# Shaping an antibody interface against an XRE-family regulator

The starting design was an antibody Fv for which no reliable position could be predicted on its target, an XRE-family DNA-binding transcriptional regulator from Saccharopolyspora (possibly a single domain of it).

Target sequence: MYWNLRLVAARRGIFTKGELQRLLTERGYELSDATTSRLWSHQPHSVKLSELDGFCTVLGCGVNELLSRKPATIPVPGDAAPASSRARGGDQ

Starting design: VH: QVQLQQSGPEDVKPGASVKISCKASGYSEDDDDYIFNWVKQSPGKGLEWLAHIYVYIVEQYNPSLKSRATLTVDKSSSTVYLELRSLTSEDSSVYYCARFFGTEDSPRMLYWGQGTTVTVSS VL: DIVMTQTPSSLPVSLGDQASISCRSSQSLTEPPFIPNVEWYLQKPGQSPKLLIYKGSLLNSGVPDRFSGSGSGTDFTLKISRVEAEDLGIYYCFQRYGGLGTFGAGTKLELK

All structures and effects described here were computed, and none was confirmed by experiment. Antibody residues carry the prefix H: (heavy chain) or L: (light chain), while unprefixed residues belong to the target. Numbering runs sequentially along each chain. Each design was made from and compared with the current lead, initially the starting design.

## Design 1

H:Y54F and H:Y61F left predicted affinity essentially unchanged. Each mutation removed a hydroxyl from CDR-H2 while keeping the aromatic ring. The antibody had no dependable placement before or after, and the starting design remained the current lead.

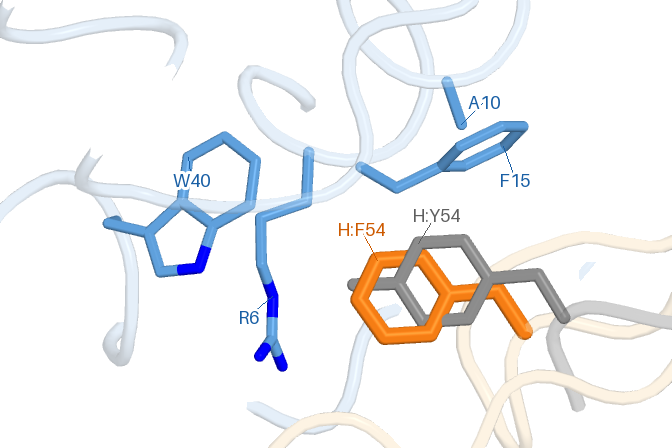
H:Y54F is shown with the old side chain in gray, the new one in orange, and target R6, A10, F15 and W40 in blue. Each close-up shows one of several predicted models, with close polar atoms joined by dashes; the discussion ignores those that don't recur across predictions.

## Design 2

With H:I57V and L:P32Q, the modelled interaction stayed about the same. Neither shortening a CDR-H2 side chain nor replacing a rigid CDR-L1 proline settled the antibody on the target, and the pair was not kept.

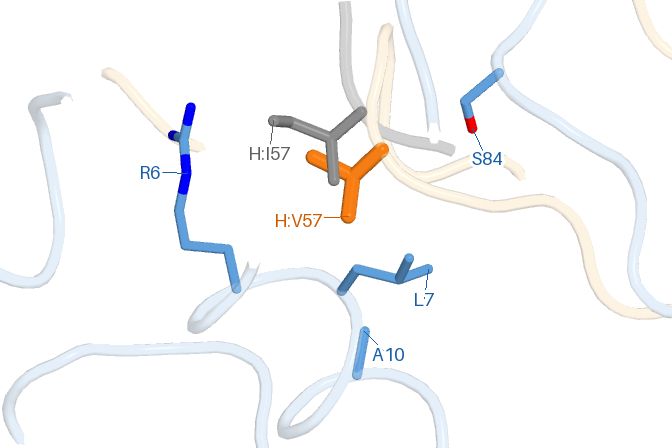
H:I57V is shown with target R6, L7, A10 and S84.

## Design 3

Combining H:D32S, H:Y56V, H:Y61W and L:N37R decreased predicted affinity. These mutations altered charge in CDR-H1 and CDR-L1 and bulk in CDR-H2, but there were no trustworthy contacts to explain the loss. All were discarded.

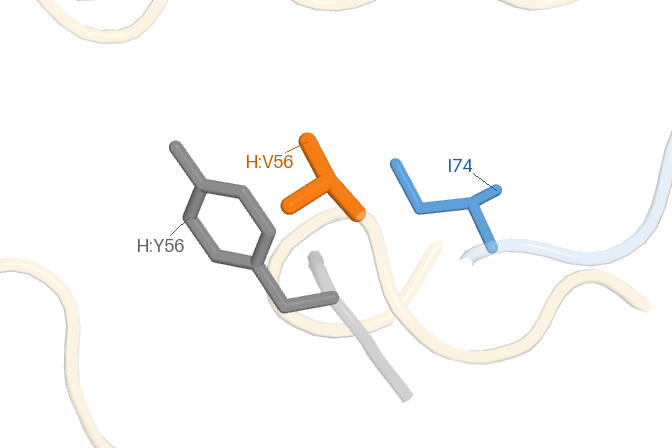
H:Y56V appears near target I74, with the old binder superimposed on the new pose.

## Design 4

The design carrying H:Y56F, H:Y61H and L:I35L was expected to be a weaker binder. Its placement was again uncertain, leaving the cause unknown, and the starting design stayed the current lead.

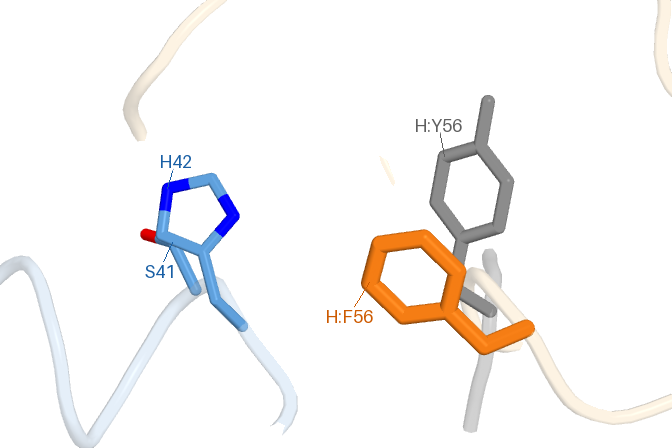
H:Y56F appears near target S41 and H42, with the old binder superimposed on the new pose.

## Design 5

Combining H:V58D, H:E59T and L:F34Y increased predicted affinity. The antibody now adopted a defined pose. In CDR-H2, H:D58 lay against target L7 and formed a salt bridge with R11, while H:T59 only grazed A80, A81 and R86. In CDR-L1, L:Y34 rested against R12.

An aspartate complements this arginine-rich target helix, and an aromatic ring can lie along an arginine side chain. Either may have helped, although their contributions could not be separated. This design became the current lead.

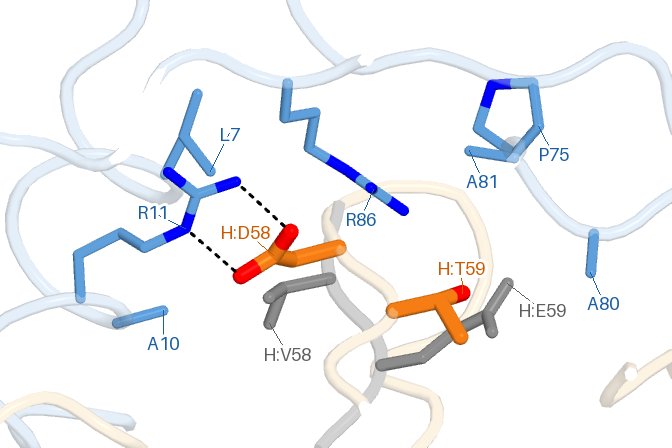
H:V58D and H:E59T are shown with target residues including L7, R11, A80, A81 and R86.

## Design 6

H:I57Q and H:E104Y made the modelled interaction much weaker. In the current lead, H:I57 nestled against target R6 and L7. H:E104, in CDR-H3, formed a salt bridge with K17 and used its backbone to hydrogen-bond with T16, G18 and E19. The variant had no reliable pose and was dropped. Losing either the hydrophobic contact or the charge pair could have been responsible.

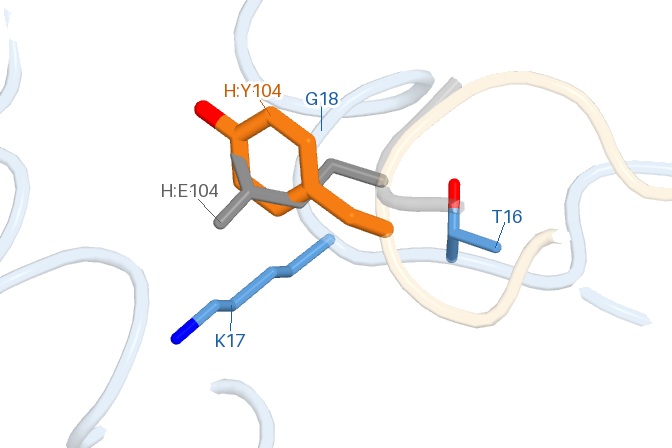
H:E104Y is shown with target T16, K17 and G18.

## Design 7

Predicted affinity decreased with H:Y61F, L:P33W and L:Y34F. Beforehand, H:Y61 had contacted target A83, L:P33 had fitted against R12, L59 and G60, and L:Y34 had adjoined R12. Afterwards the placement became uncertain, perhaps because tryptophan was too bulky for the proline's site. The current lead was retained.

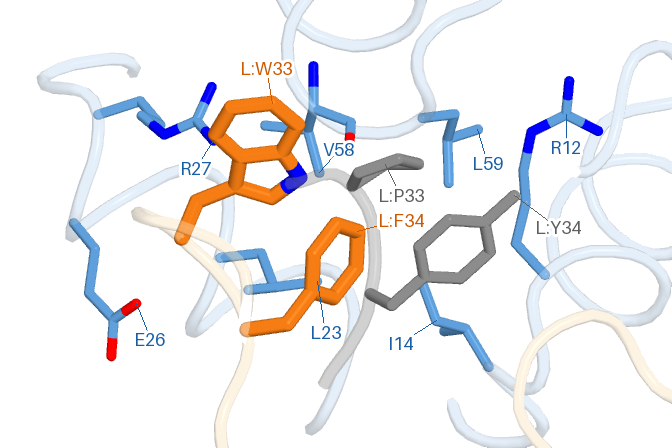
L:P33W and L:Y34F are overlaid on the earlier pose near target R12, I14, L23 and L59.

## Design 8

The design carrying H:Y56A, H:G102L and L:P32Y was expected to be a stronger binder. H:L102 reached target T16, where glycine had made no lasting contact. L:P32 had only brushed R27, whereas L:Y32 lay against L23 and R27 and hydrogen-bonded to the latter. H:Y56A gave up a contact with P77.

The larger side chains in CDR-H3 and CDR-L1 plausibly covered enough new surface to outweigh that loss. All three mutations passed into the current lead.

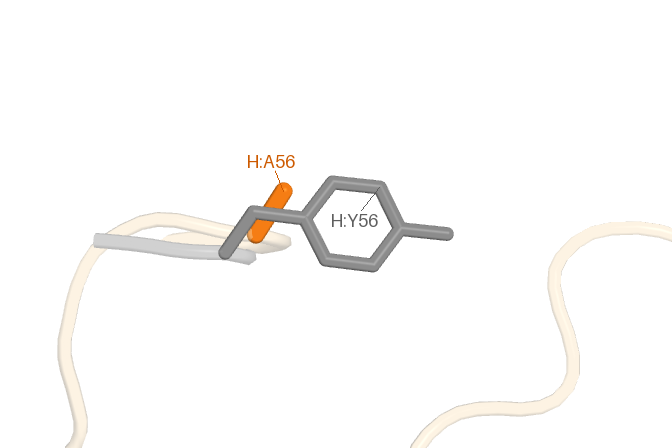
H:Y56A is shown with the old binder superimposed on the new pose and no target residue near enough to draw.

## Design 9

With H:E104Y, H:P107A, L:N37R and L:R96L, the modelled interaction got stronger. L:N37 had made no persistent contact, but the longer, positive L:R37 formed a salt bridge with target E19, hydrogen-bonded to the G13 backbone and lay against G13 and F15. H:Y104 kept the backbone bonds to T16 and G18 and lost the one to E19. It also leaned on K17 and G18 and hydrogen-bonded to Q21.

H:A107 retained the proline's contact with F15 but not those with T16 and E19. L:L96 met F15 as the arginine had, presumably giving the ring a more hydrophobic neighbor. As the pose shifted, H:Y54 traded a hydrogen bond to the F15 backbone for one to R6, H:D105 reached G18, and L:G98 gained a backbone bond with R11.

This design became the current lead. Its tolerance of H:E104Y suggested that H:I57Q had been the liability in design 6, although the backgrounds differed.

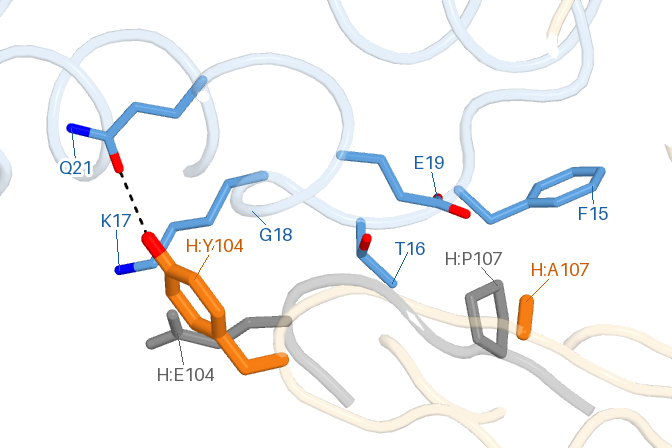
H:E104Y and H:P107A are shown with target F15 through E19 and Q21.

## Design 10

H:I57T, H:Y61W and L:Y32F sharply decreased predicted affinity. The antibody took a different pose, in which the smaller, more polar H:T57 lost the isoleucine's hold on target R6 and L7. L:F32 stayed against R27 and V58 but lost G60 and, lacking a hydroxyl, the hydrogen bond that L:Y32 now made to the T57 backbone. New contacts from H:W61 to L7 and A72 evidently did not compensate, and the mutations were dropped.

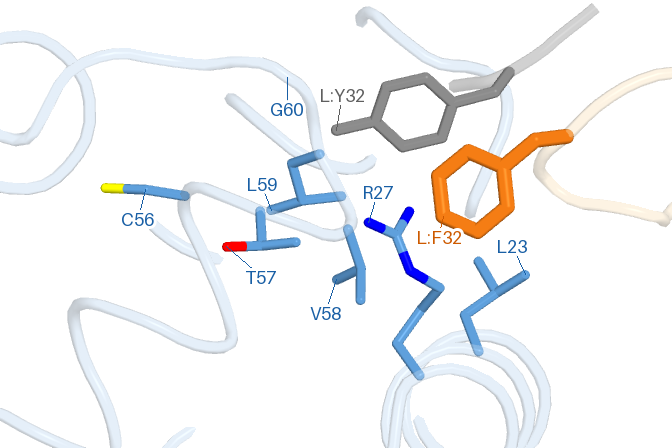
L:Y32F is shown with target L23, R27 and C56 through G60.

## Design 11

H:D105L and L:P33Y yielded what was expected to be a weaker binder. H:L105 kept the contact with target G18 and added R22, while L:Y33 met R12 and I14 in place of the proline's partner, L59. The pose shifted, giving L:G99 a backbone bond with R11 but separating H:Y104 from K17. As in design 7, a large aromatic residue may have disturbed a loop shaped by proline. The current lead stood.

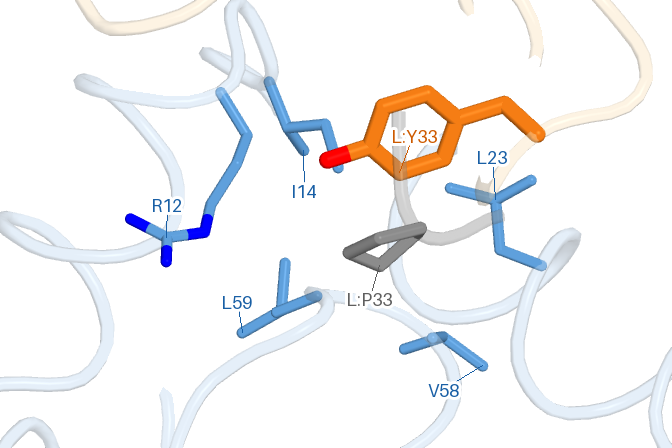
L:P33Y appears near target R12, I14 and L59, with the old binder superimposed on the new pose.

## Design 12

The modelled interaction became far weaker with H:D32N, H:I57T and L:Y34V. H:T57 only skimmed target L7, where isoleucine had engaged both R6 and L7. L:V34 lost the tyrosine's contact with R12 and scarcely reached L23. H:N32 added just a glancing contact with R6, and the shifted pose broke the backbone bond between L:G98 and R11. The smaller side chains probably loosened the grip on this helix, and the design was set aside.

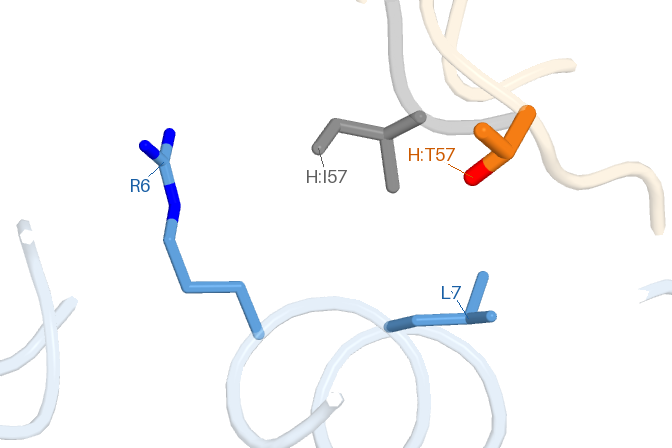
H:I57T is shown with target R6 and L7.

## Design 13

L:Y32F, L:R37P and L:L100D caused a large decrease in predicted affinity. In a different pose, L:F32 touched target L23 and R27 without the bond to T57. Proline gave up all the interactions of L:R37 with G13, F15 and E19 and merely grazed R88. L:D100 formed a salt bridge with R86 from a previously unengaged position, apparently too little to replace the lost polar anchors. None of these mutations was kept.

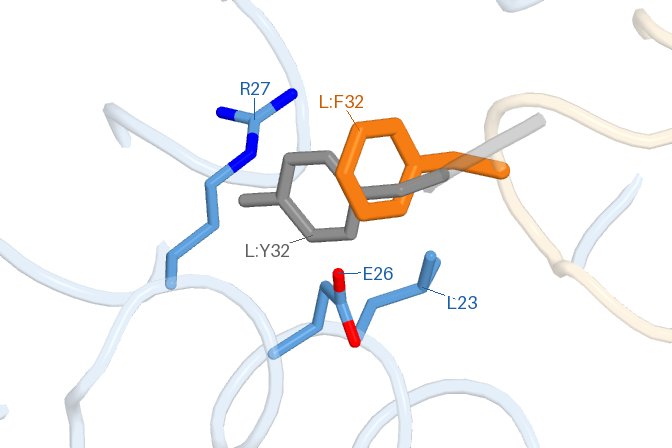
L:Y32F appears near target L23, E26 and R27, with the old binder superimposed on the new pose.

## Design 14

With H:I57Q, H:T59E and H:T103H, the antibody was expected to be a much weaker binder. It could no longer be placed reliably and was discarded. In the current lead, H:T59 had no stable partner and H:T103 only brushed target T16, so removing H:I57 from R6 and L7 was the likeliest cause.

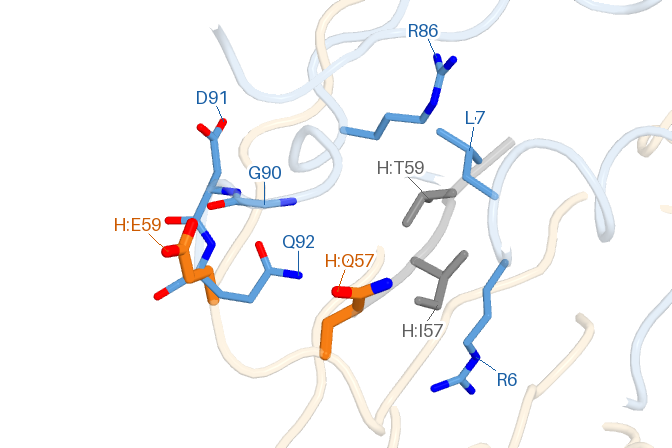
H:I57Q and H:T59E are overlaid on the earlier pose near target R6, L7, R86 and D91.

## Design 15

Predicted affinity decreased steeply with H:D58Q, L:Y34P and L:Y97M. Neutral H:Q58 still met target L7 and added A10 and I74, but lost the salt bridge to R11. L:P34 contacted L23 instead of R12, and L:M97 lacked the tyrosine's contact with P77. The accompanying shift parted H:L102 from T16 and L:G98 from R11. Extra surface contact seemed a poor substitute for engaging the two arginines, and the current lead was unchanged.

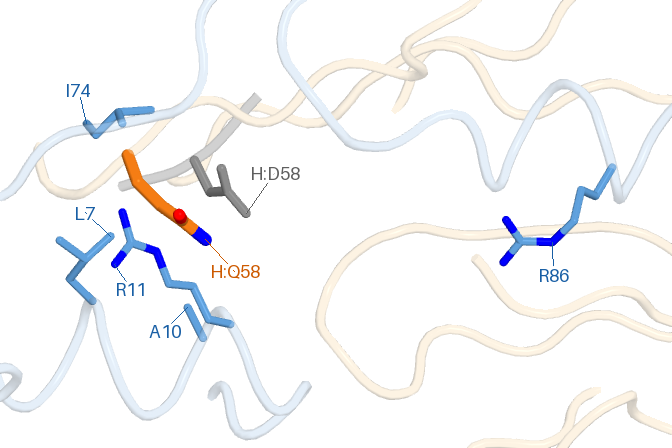
H:D58Q is shown with target L7, A10, R11, I74 and R86.

## Design 16

H:F100P, H:L102I, H:S106A and L:Y32Q greatly weakened the modelled interaction. H:P100 lost the phenylalanine's contact with target F15, H:I102 hardly reached T16, and H:A106 lost slight contacts with T16 and E19. L:Q32 preserved the T57 hydrogen bond and the G60 contact, but not the ring's contacts with R27 and V58.

The pose also moved, taking H:Y104 off K17 and H:D105 off G18, which suggested a broader disturbance of CDR-H3. The design was not carried forward.

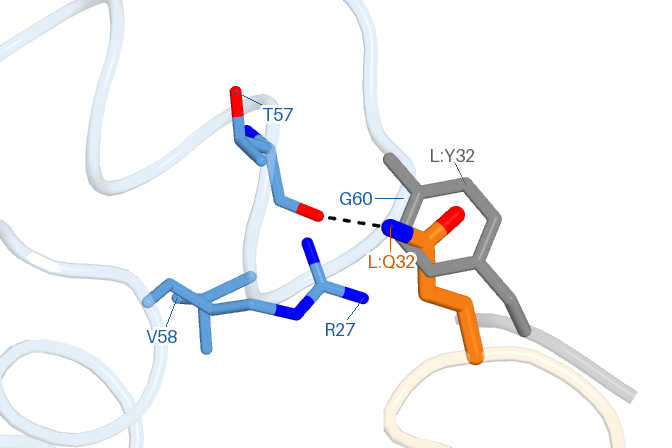
L:Y32Q appears near target R27, T57, V58 and G60, with the old binder superimposed on the new pose.

## Design 17

A far weaker binder was predicted for H:I57W with H:S106N. H:I57 had fitted against target R6 and L7, while H:S106 had only skirted T16 and E19. The variant had no dependable pose and was rejected. Tryptophan may have been too large despite being hydrophobic, although an effect of H:S106N could not be excluded.

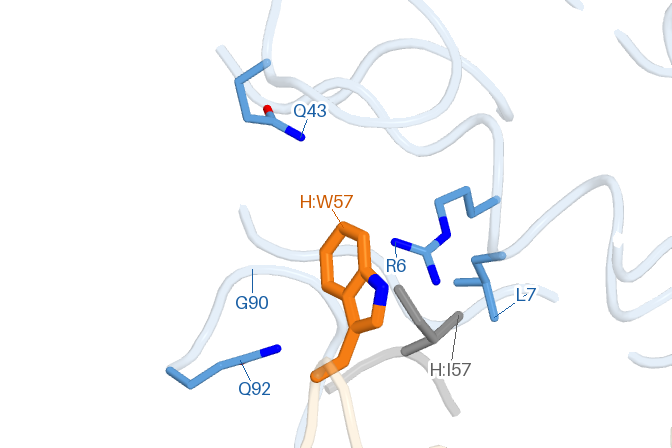
H:I57W is overlaid on the earlier pose near target R6, L7 and Q43.

## Design 18

Predicted affinity increased with L:I35V and L:Y97H. The shorter L:V35 kept the backbone bond with target R12 and the contact with I14, but no longer touched E19. L:H97 relinquished the tyrosine's contact with P77. The pose shifted, so that H:D105 gained a salt bridge with R22 while H:Y54 lost its hydrogen bond to R6.

The mutated residues' own contacts did not explain the gain, which may have come indirectly from the new charge pair. Both mutations were kept.

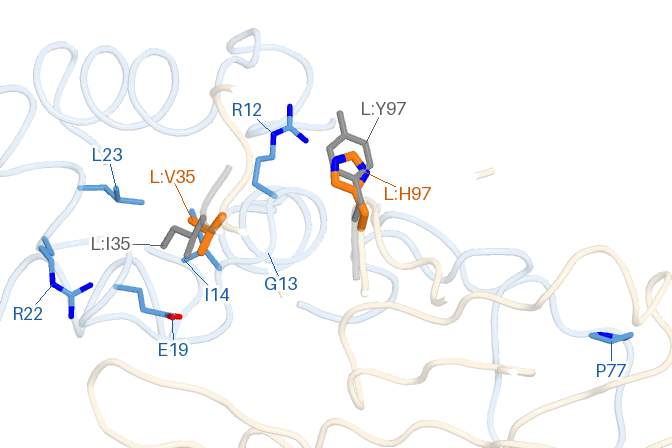
L:I35V and L:Y97H are shown with target residues including R12, I14, E19, R22 and P77.

## The final design and what the target favors

Design 18 was the best overall. It combined the mutations of designs 5, 8, 9 and 18 and was expected to be a much stronger binder than the start, although its interface was predicted with only moderate confidence.

Final design: VH: QVQLQQSGPEDVKPGASVKISCKASGYSEDDDDYIFNWVKQSPGKGLEWLAHIYVAIDTQYNPSLKSRATLTVDKSSSTVYLELRSLTSEDSSVYYCARFFLTYDSARMLYWGQGTTVTVSS VL: DIVMTQTPSSLPVSLGDQASISCRSSQSLTEYPYVPRVEWYLQKPGQSPKLLIYKGSLLNSGVPDRFSGSGSGTDFTLKISRVEAEDLGIYYCFQLHGGLGTFGAGTKLELK

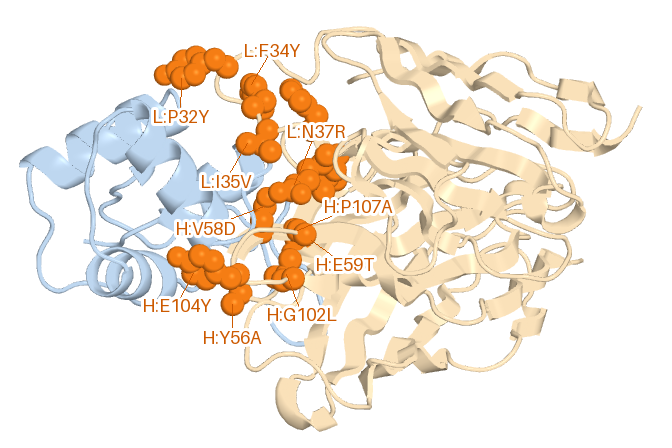
The final complex is shown with the target in pale blue, the binder in pale orange, and side chains that differ from the start as orange spheres.

The predictions favored a largely hydrophobic and aromatic cradle around target F15, supplied by H:I35, H:H52, H:Y54, H:F100, H:A107 and L:L96. Complementary charges surrounded it. Acidic H:D33, H:D58 and H:D105 paired with R6, R11 and R22, respectively, while basic L:R37 and L:K55 paired with E19, although L:K55 also sat near the like charge of R22.

Elsewhere, the models preferred medium-sized aliphatic side chains: H:I57 against R6 and L7, H:L102 against T16, and L:V35 against I14. Tyrosine offered both surface contact and hydrogen bonding at H:Y104, along T16 to Q21, and at L:Y32, beside R27 and the T57 backbone. Compact L:P33 and aromatic L:Y34 covered R12.

Because mutations always came in groups, these preferences remain inferences. The predictions argued against polar or very bulky replacements for H:I57, large rings in place of L:P33, loss of tyrosine at L:Y32 or L:Y34, neutralizing H:D58, and proline in place of H:F100 or L:R37.